Target, a DUF4878 domain-containing protein from Bacteroidota (possibly a single domain of it): MNKLKHLLLVSLIIPFMMSCSSKRSPEATVEAFVEAVNSRNWDEAKALSSEESAATINILSGFGSEGDGEVISIDINEEATKITGDTAAVSGKDQNNMEMVYELIMEDGQWKVHVPMDKMFGGSMEK

Starting design, a 63-residue minibinder: SKEMIKRKMEMILEFMDVANELIDELIEEDPEAPENKKEIRQYLKALKTLTEKYEELEEMLNQ

Modelled complex:
Amino acid sequence: MNKLKHLLLVSLIIPFMMSCSSKRSPEATVEAFVEAVNSRNWDEAKALSSEESAATINILSGFGSEGDGEVISIDINEEATKITGDTAAVSGKDQNNMEMVYELIMEDGQWKVHVPMDKMFGGSMEK
Amino acid sequence: SKEMIKRKMEMILEFMDVANELIDELIEEDPEAPENKKEIRQYLKALKTLTEKYEELEEMLNQ
């Protein structure tokens, strides 16, 4: 009887812990994504991004192979991070000291950088 | 700001060139593979988006 109760308790805790184990914040996800891109680790960059972002990442990888890869960065302003349900926005200054916003979506219990092609050239800059 | 618009337009053209190269590689590899056909459709969608963005920026440049 006591061993069955321990098994049920562990089973209940394990699903609860897995639900709360989205351990990487939106900000940490953006930092890891930037590091993956700078390292030309395109498999990791895709793993940190949404399914819709895969084509964008593959196109970006073509730039890196030409040897003209700019080192990207973001100085994150954590006070500006916005989380709304399954979406998040991480803001900061980029490598050119310009305002940059990374959008993220929740996929499979993890924050993912969301950079489909239609978001690459138009909506992330405040100035 | 016209300088920023021109830089964006130049980058869009480079993205389109890479997307076309990726399509050509998939066709050379195996144009009949279902995975390759799916990936080609994704790049064609990206090219459509890039064309639309380029035209928007071109309009802004001519303001």

The site is largely helical and hydrophobic. The target's I59, L60, F63, M117 and M120 form a nonpolar surface with F121, which sits in a loop, and its E51, A55, N58 and D118 lie nearby. The binder meets this surface with two helices.

All structures and binding effects described here are predicted by computation, and none has been measured. Each design is made from, and compared with, the best so far, called the baseline.

## Q42W

Is Q42W predicted to make a better, worse or equivalent binder?

A far worse one. In the binder's second helix, Q42 only grazes the target's A55, and the much larger tryptophan does no more. Binder K38 gains a salt bridge to target E51, but binder F15 loses target M117. The bulky ring may disturb the fit without burying useful surface, and it is dropped.

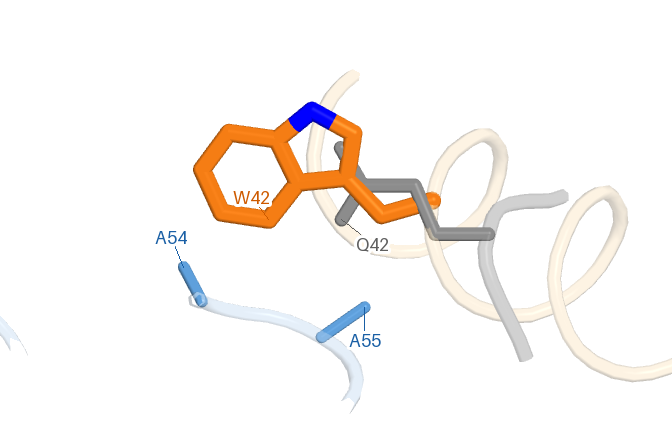
Q42W beside target A54 and A55, with the old side chain gray, the new one orange and target residues blue. The close-ups each come from a single predicted structure, whose polar contacts are dashed; some don't hold up in repeat predictions, and the text doesn't count them.

## L22E

Does L22E leave predicted binding unchanged?

No, it goes down sharply. L22, in the binder's first helix, rests against target N58 and I59, whereas glutamate finds no lasting partner. A carboxylate is probably a poor neighbour for this partly nonpolar patch. Binder K38 again pairs with target E51, but the baseline stands.

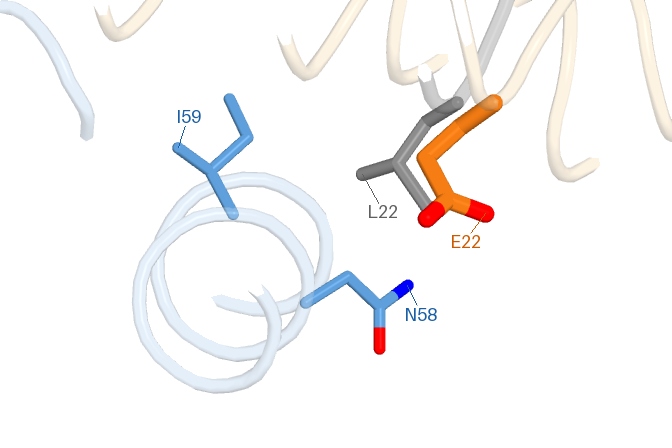
L22E with target N58 and I59.

## L50I/K53N

What is the modelled effect of L50I/K53N on binding?

Strongly unfavourable, so neither second-helix mutation is kept. Isoleucine retains the leucine's contacts with target M117 and F121, and asparagine reaches target F121 where lysine had no stable contact. Binder T49, however, loses target M117. These modest shifts do not explain so large a fall, and either mutation could be responsible.

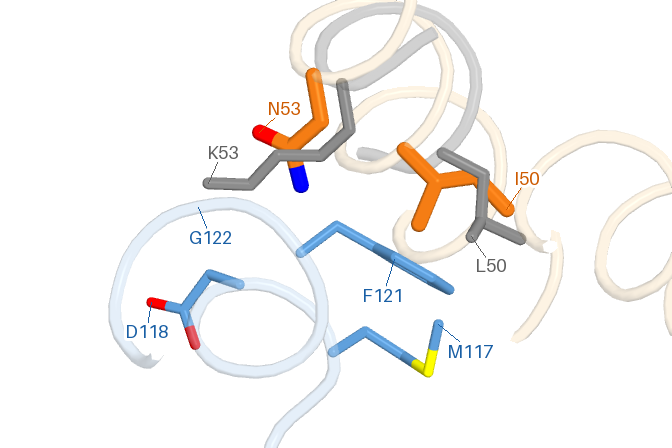
L50I/K53N with target M117, D118, F121 and G122.

## F15V/L50V

Is F15V/L50V expected to raise binding?

It isn't; it lowers it greatly. From the binder's first helix, F15 spans target I59, L60, F63, M117, M120 and F121, and valine falls short of L60 and M120. Binder V50 still meets target M117 and F121. Shrinking both side chains probably leaves the centre of the interface underfilled, and the pair is discarded.

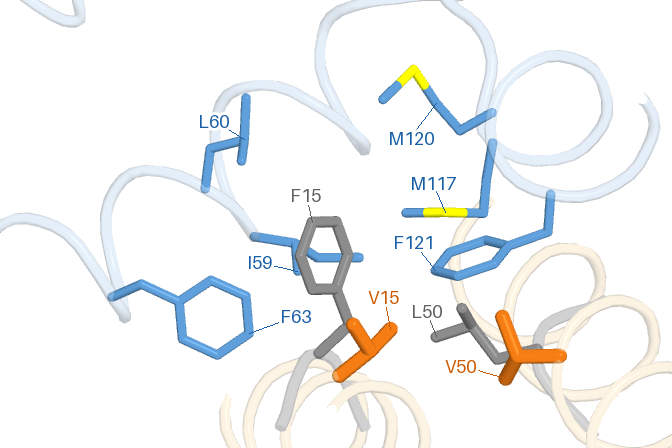
F15V/L50V with target I59, L60, F63, M117, M120 and F121.

## F15H

Is F15H a neutral change as far as predicted binding goes?

No, it's highly detrimental. Histidine keeps target I59, F63 and F121 but gives up L60, M117 and M120. This single mutation shows that binder position 15 matters in its own right. A smaller, more polar ring seems unable to fill such an oily pocket, so phenylalanine stays.

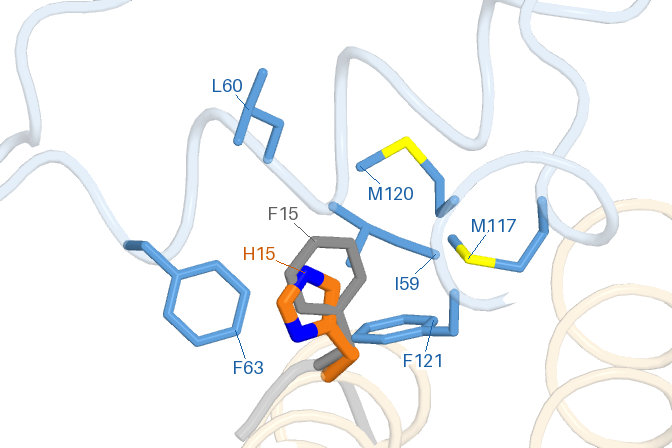
F15H among target I59, L60, F63, M117, M120 and F121.

## I12W

Does I12W give a better, worse or equivalent binder in the model?

A much worse one. Tryptophan lies against target F121, as the first-helix isoleucine does, but its neighbours suffer: binder M11 loses target F121, and binder F15 loses target M117 and M120. The large ring may lever the helix out of position. The baseline keeps isoleucine.

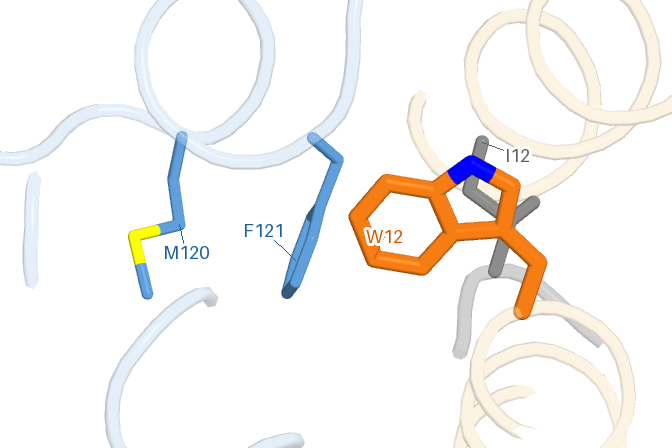
I12W beside target M120 and F121.

## E14R/Y43R

Is computed binding unchanged by E14R/Y43R?

No, it drops steeply. In the baseline, first-helix E14 leans on target F63, while second-helix Y43 covers target A55, N58 and I59 and hydrogen-bonds to N58. The double mutant cannot be placed reliably on the target, so its contacts offer no explanation. Charge beside nonpolar surface is a possible cause, and neither arginine is retained.

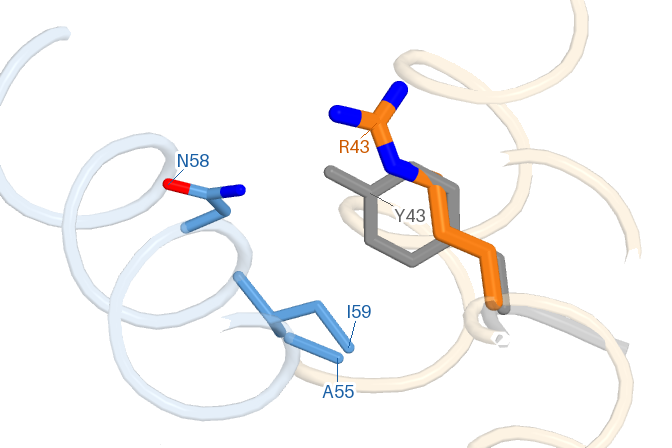
Y43R with target A55, N58 and I59, the variant overlaid on the earlier design's pose.

## Y43V/L50F

How is Y43V/L50F predicted to affect binding?

Very unfavourably: binding suffers badly. The binder trades its tyrosine over target A55, N58 and I59 for a short side chain, and its leucine against target M117 and F121 for a bulky one. No dependable bound arrangement emerges. A gap at one position or crowding at the other is plausible, and both mutations are set aside.

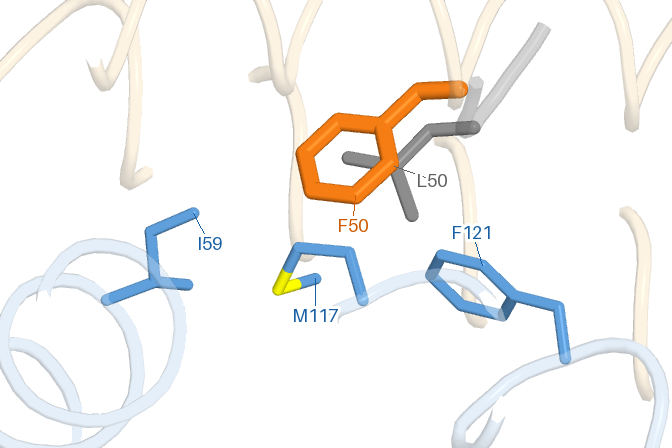
L50F from this pair, with target I59, M117 and F121.

## I12D

Does I12D raise predicted binding?

It doesn't; it lowers it severely. Aspartate loses the isoleucine's hold on target F121. As with I12W, binder M11 parts from target F121 and binder F15 from target M117 and M120, although binder Q42 now settles against target A55. Together, the two designs suggest that this position needs both nonpolar character and moderate size. Isoleucine remains.

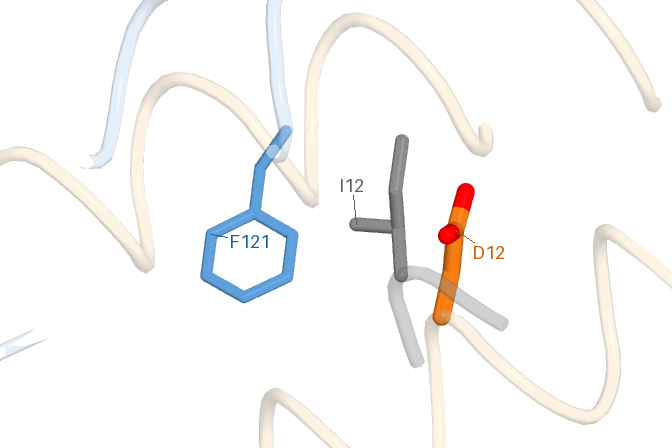
I12D next to target F121.

## L50F

Is L50F on its own a neutral change in the model?

No, it's very harmful. Phenylalanine keeps target F121 and reaches I59 and M120, but loses M117. Binder F15 and T49 also lose target M117, and binder V18 loses target F63. The ring apparently makes room at its neighbours' expense, which could also account for the result with Y43V/L50F. Leucine is retained.

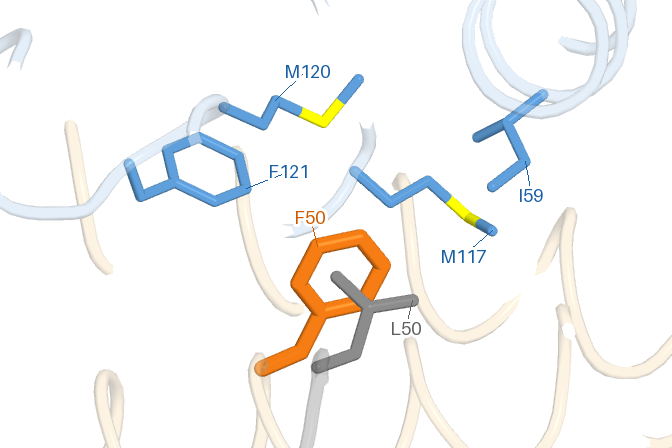
L50F with target I59, M117, M120 and F121.

## L22K/Y43H

Is a binder with L22K/Y43H expected to be better, worse or equivalent?

About equivalent. Lysine exchanges the leucine's packing against target N58 and I59 for a hydrogen bond to target S61. Histidine still covers target A55, N58 and I59, without the tyrosine's hydrogen bond, and binder K38 forms its salt bridge with target E51. The polar gains may offset the losses. With no clear advantage, the baseline is unchanged.

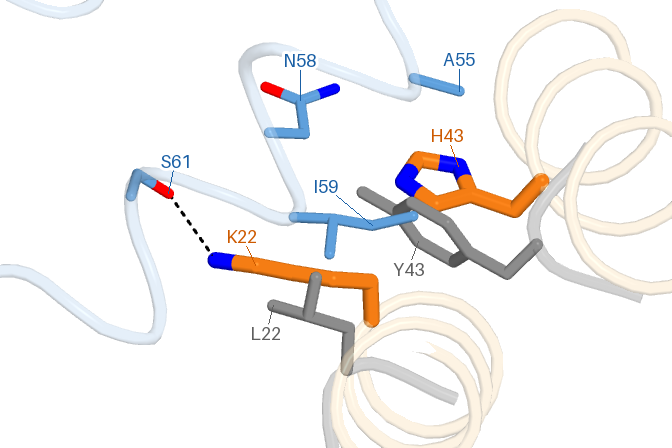
L22K/Y43H with target A55, N58, I59 and S61.

## A19L

Does A19L leave modelled binding as it is?

No, binding falls a long way. A19, in the binder's first helix, sets its methyl group against target I59. With leucine there, the prediction yields no trustworthy placement. The likeliest reading is that the space is too tight for a larger side chain, even a hydrophobic one, so alanine stays.

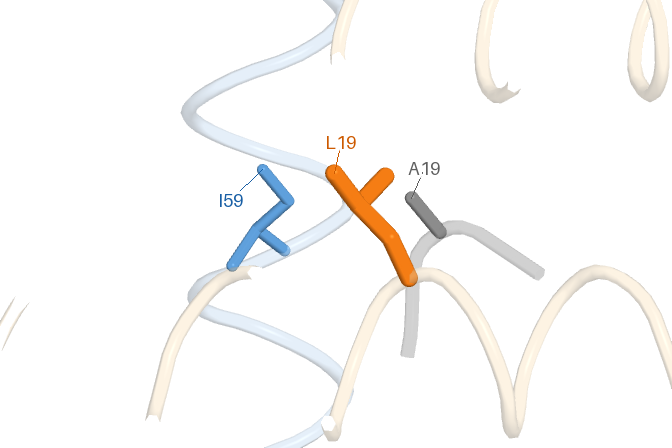
A19L beside target I59.

## M11P/T49V

What effect does M11P/T49V have on predicted binding?

An unfavourable one: binding suffers. Binder position 11 still touches target F121, and binder position 49 still touches target M117 and D118, so the contacts do not explain the decline. Proline may strain the first helix, or the loss of threonine's hydroxyl may matter in the second. Neither mutation goes forward.

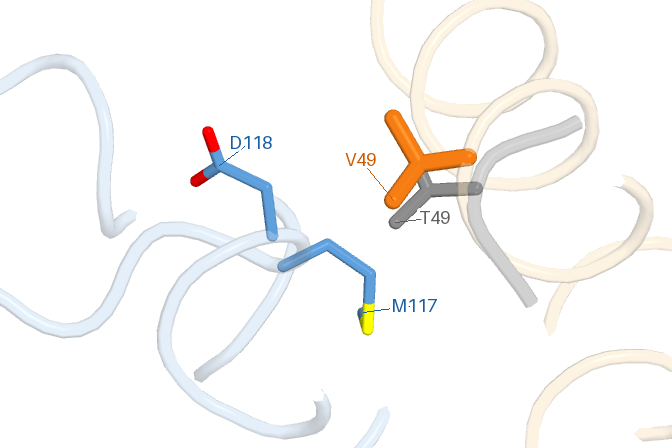
T49V with target M117 and D118.

## F15H/A46N

Does F15H/A46N increase computed binding?

It doesn't; it reduces it drastically, and the binder's position becomes uncertain. The baseline's F15 fills the central hydrophobic patch, while its second-helix A46 touches target M117. Since F15H is already very damaging alone, this design says little about the asparagine. Both mutations are dropped.

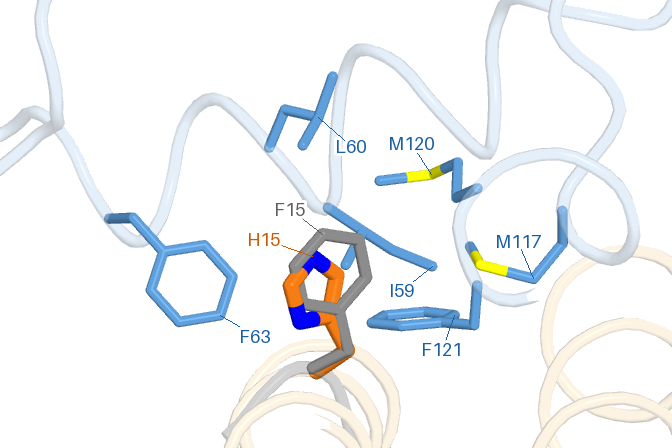
F15H from this pair, with target I59, L60, F63, M117, M120 and F121.

## K8F/A19R

Is K8F/A19R predicted to be neutral for binding?

No, it's severely detrimental. In the baseline's first helix, K8 only brushes target F121 and M125, and A19 sits against target I59. The mutant has no reliable pose and is not kept. A large, charged arginine failing here would fit the crowding inferred from A19L, though the part played by K8F is unknown.

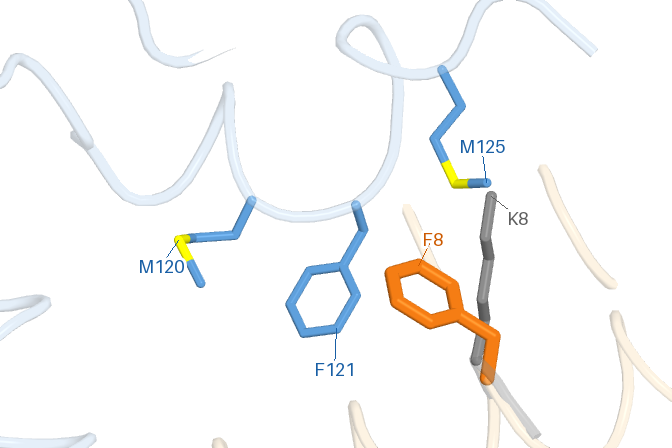
K8F with target M120, F121 and M125, the variant overlaid on the earlier design's pose.

## M11F/K53N

Does the model make M11F/K53N a better, worse or equivalent binder?

A worse one. Phenylalanine meets target F121 as methionine does, and asparagine adds a contact with that same residue, which lysine lacks. Nothing in these contacts accounts for the loss, a reminder that touching more of the target need not help. The baseline holds.

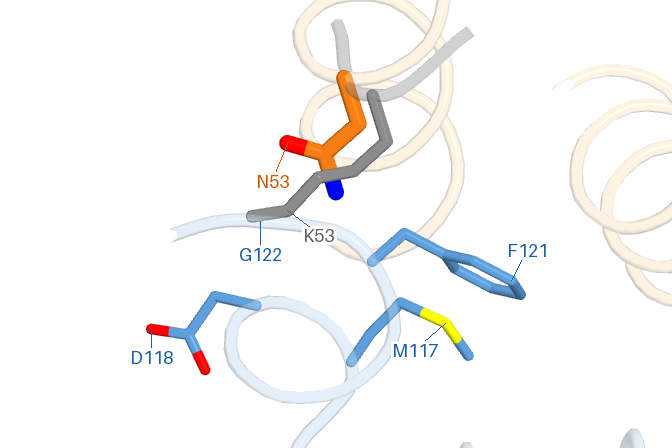
K53N with target M117, D118, F121 and G122.

## E52R/E59A

Does E52R/E59A leave expected binding unchanged?

No, it goes up, and both mutations enter the baseline. Neither glutamate in the binder's second helix has a lasting target contact. The new R52 just skims target D118, and binder A59 still has no steady partner.

Removing negative charge and adding positive charge may suit a site bordered by target E51 and D118, though neither mutation can be credited separately. Binder K38 also pairs with target E51, but that bridge appears in much poorer designs too, so it is no guarantee of a gain.

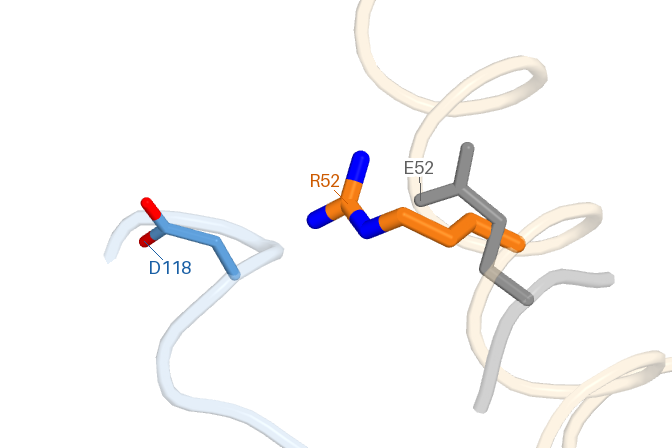
E52R near target D118.

## M11F/L22V

How does M11F/L22V affect modelled binding?

Very unfavourably, compared with the new baseline. There, binder M11 touches target F121 and binder L22 touches target N58 and I59, whereas the mutant cannot be positioned with confidence. Valine may be too short to replace leucine's packing, and it cannot hydrogen-bond through its side chain as lysine can. M11F may also contribute, and the pair is discarded.

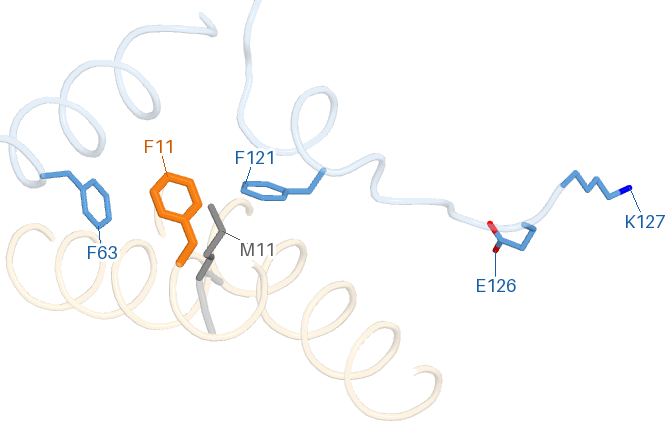
M11F with target F63, F121, E126 and K127.

## Y43L

Is Y43L predicted to raise binding?

It is, and the mutation joins the baseline. Leucine keeps the tyrosine's packing against target A55 and I59 while giving up both the contact and the hydrogen bond with target N58. That bond appears dispensable, and a medium-sized aliphatic side chain may fit the nonpolar pair more comfortably than a ring does.

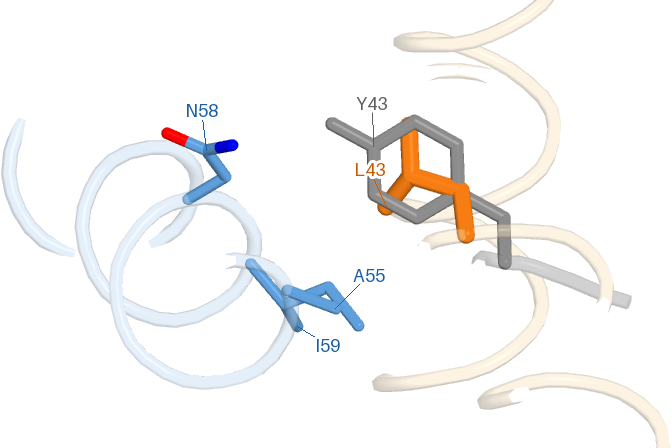
Y43L with target A55, N58 and I59.

## What does this target want from a binder?

The best design carries Y43L/E52R/E59A. It is predicted to bind far better than the start, and its interface is modelled with confidence.

Its sequence is: SKEMIKRKMEMILEFMDVANELIDELIEEDPEAPENKKEIRQLLKALKTLTRKYEELEAMLNQ

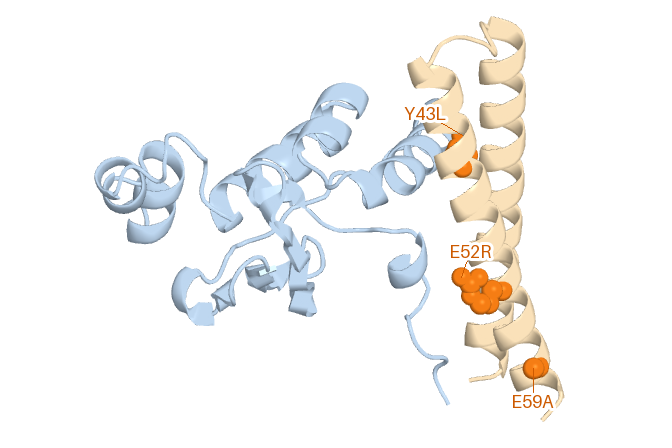
The whole final complex, with the target pale blue, the binder pale orange and side chains that differ from the start as orange spheres.

The predictions favour a closely fitted hydrophobic centre. On the binder's first helix, that means phenylalanine at 15, reaching across target I59, L60, F63, M117, M120 and F121. It is supported by a moderately sized nonpolar residue at 12 against target F121, and a small alanine at 19 against target I59. Binder M11, E14, V18 and L22 complete this face, although lysine at 22 is tolerated alongside Y43H.

On the binder's second helix, they favour leucine at 43 against target A55 and I59, and leucine at 50 against target M117 and F121, with binder A46 and T49 also covering target M117. At the rim, a less negative binder surface seems to help. In the final model, binder K38 pairs with target E51, and binder K53 hydrogen-bonds to the backbone of target D118.

The predictions argue against a smaller or more polar residue at binder position 15, acidic residues at 12 or 22, large aromatic rings at 12, 42 or 50, and added bulk at 19.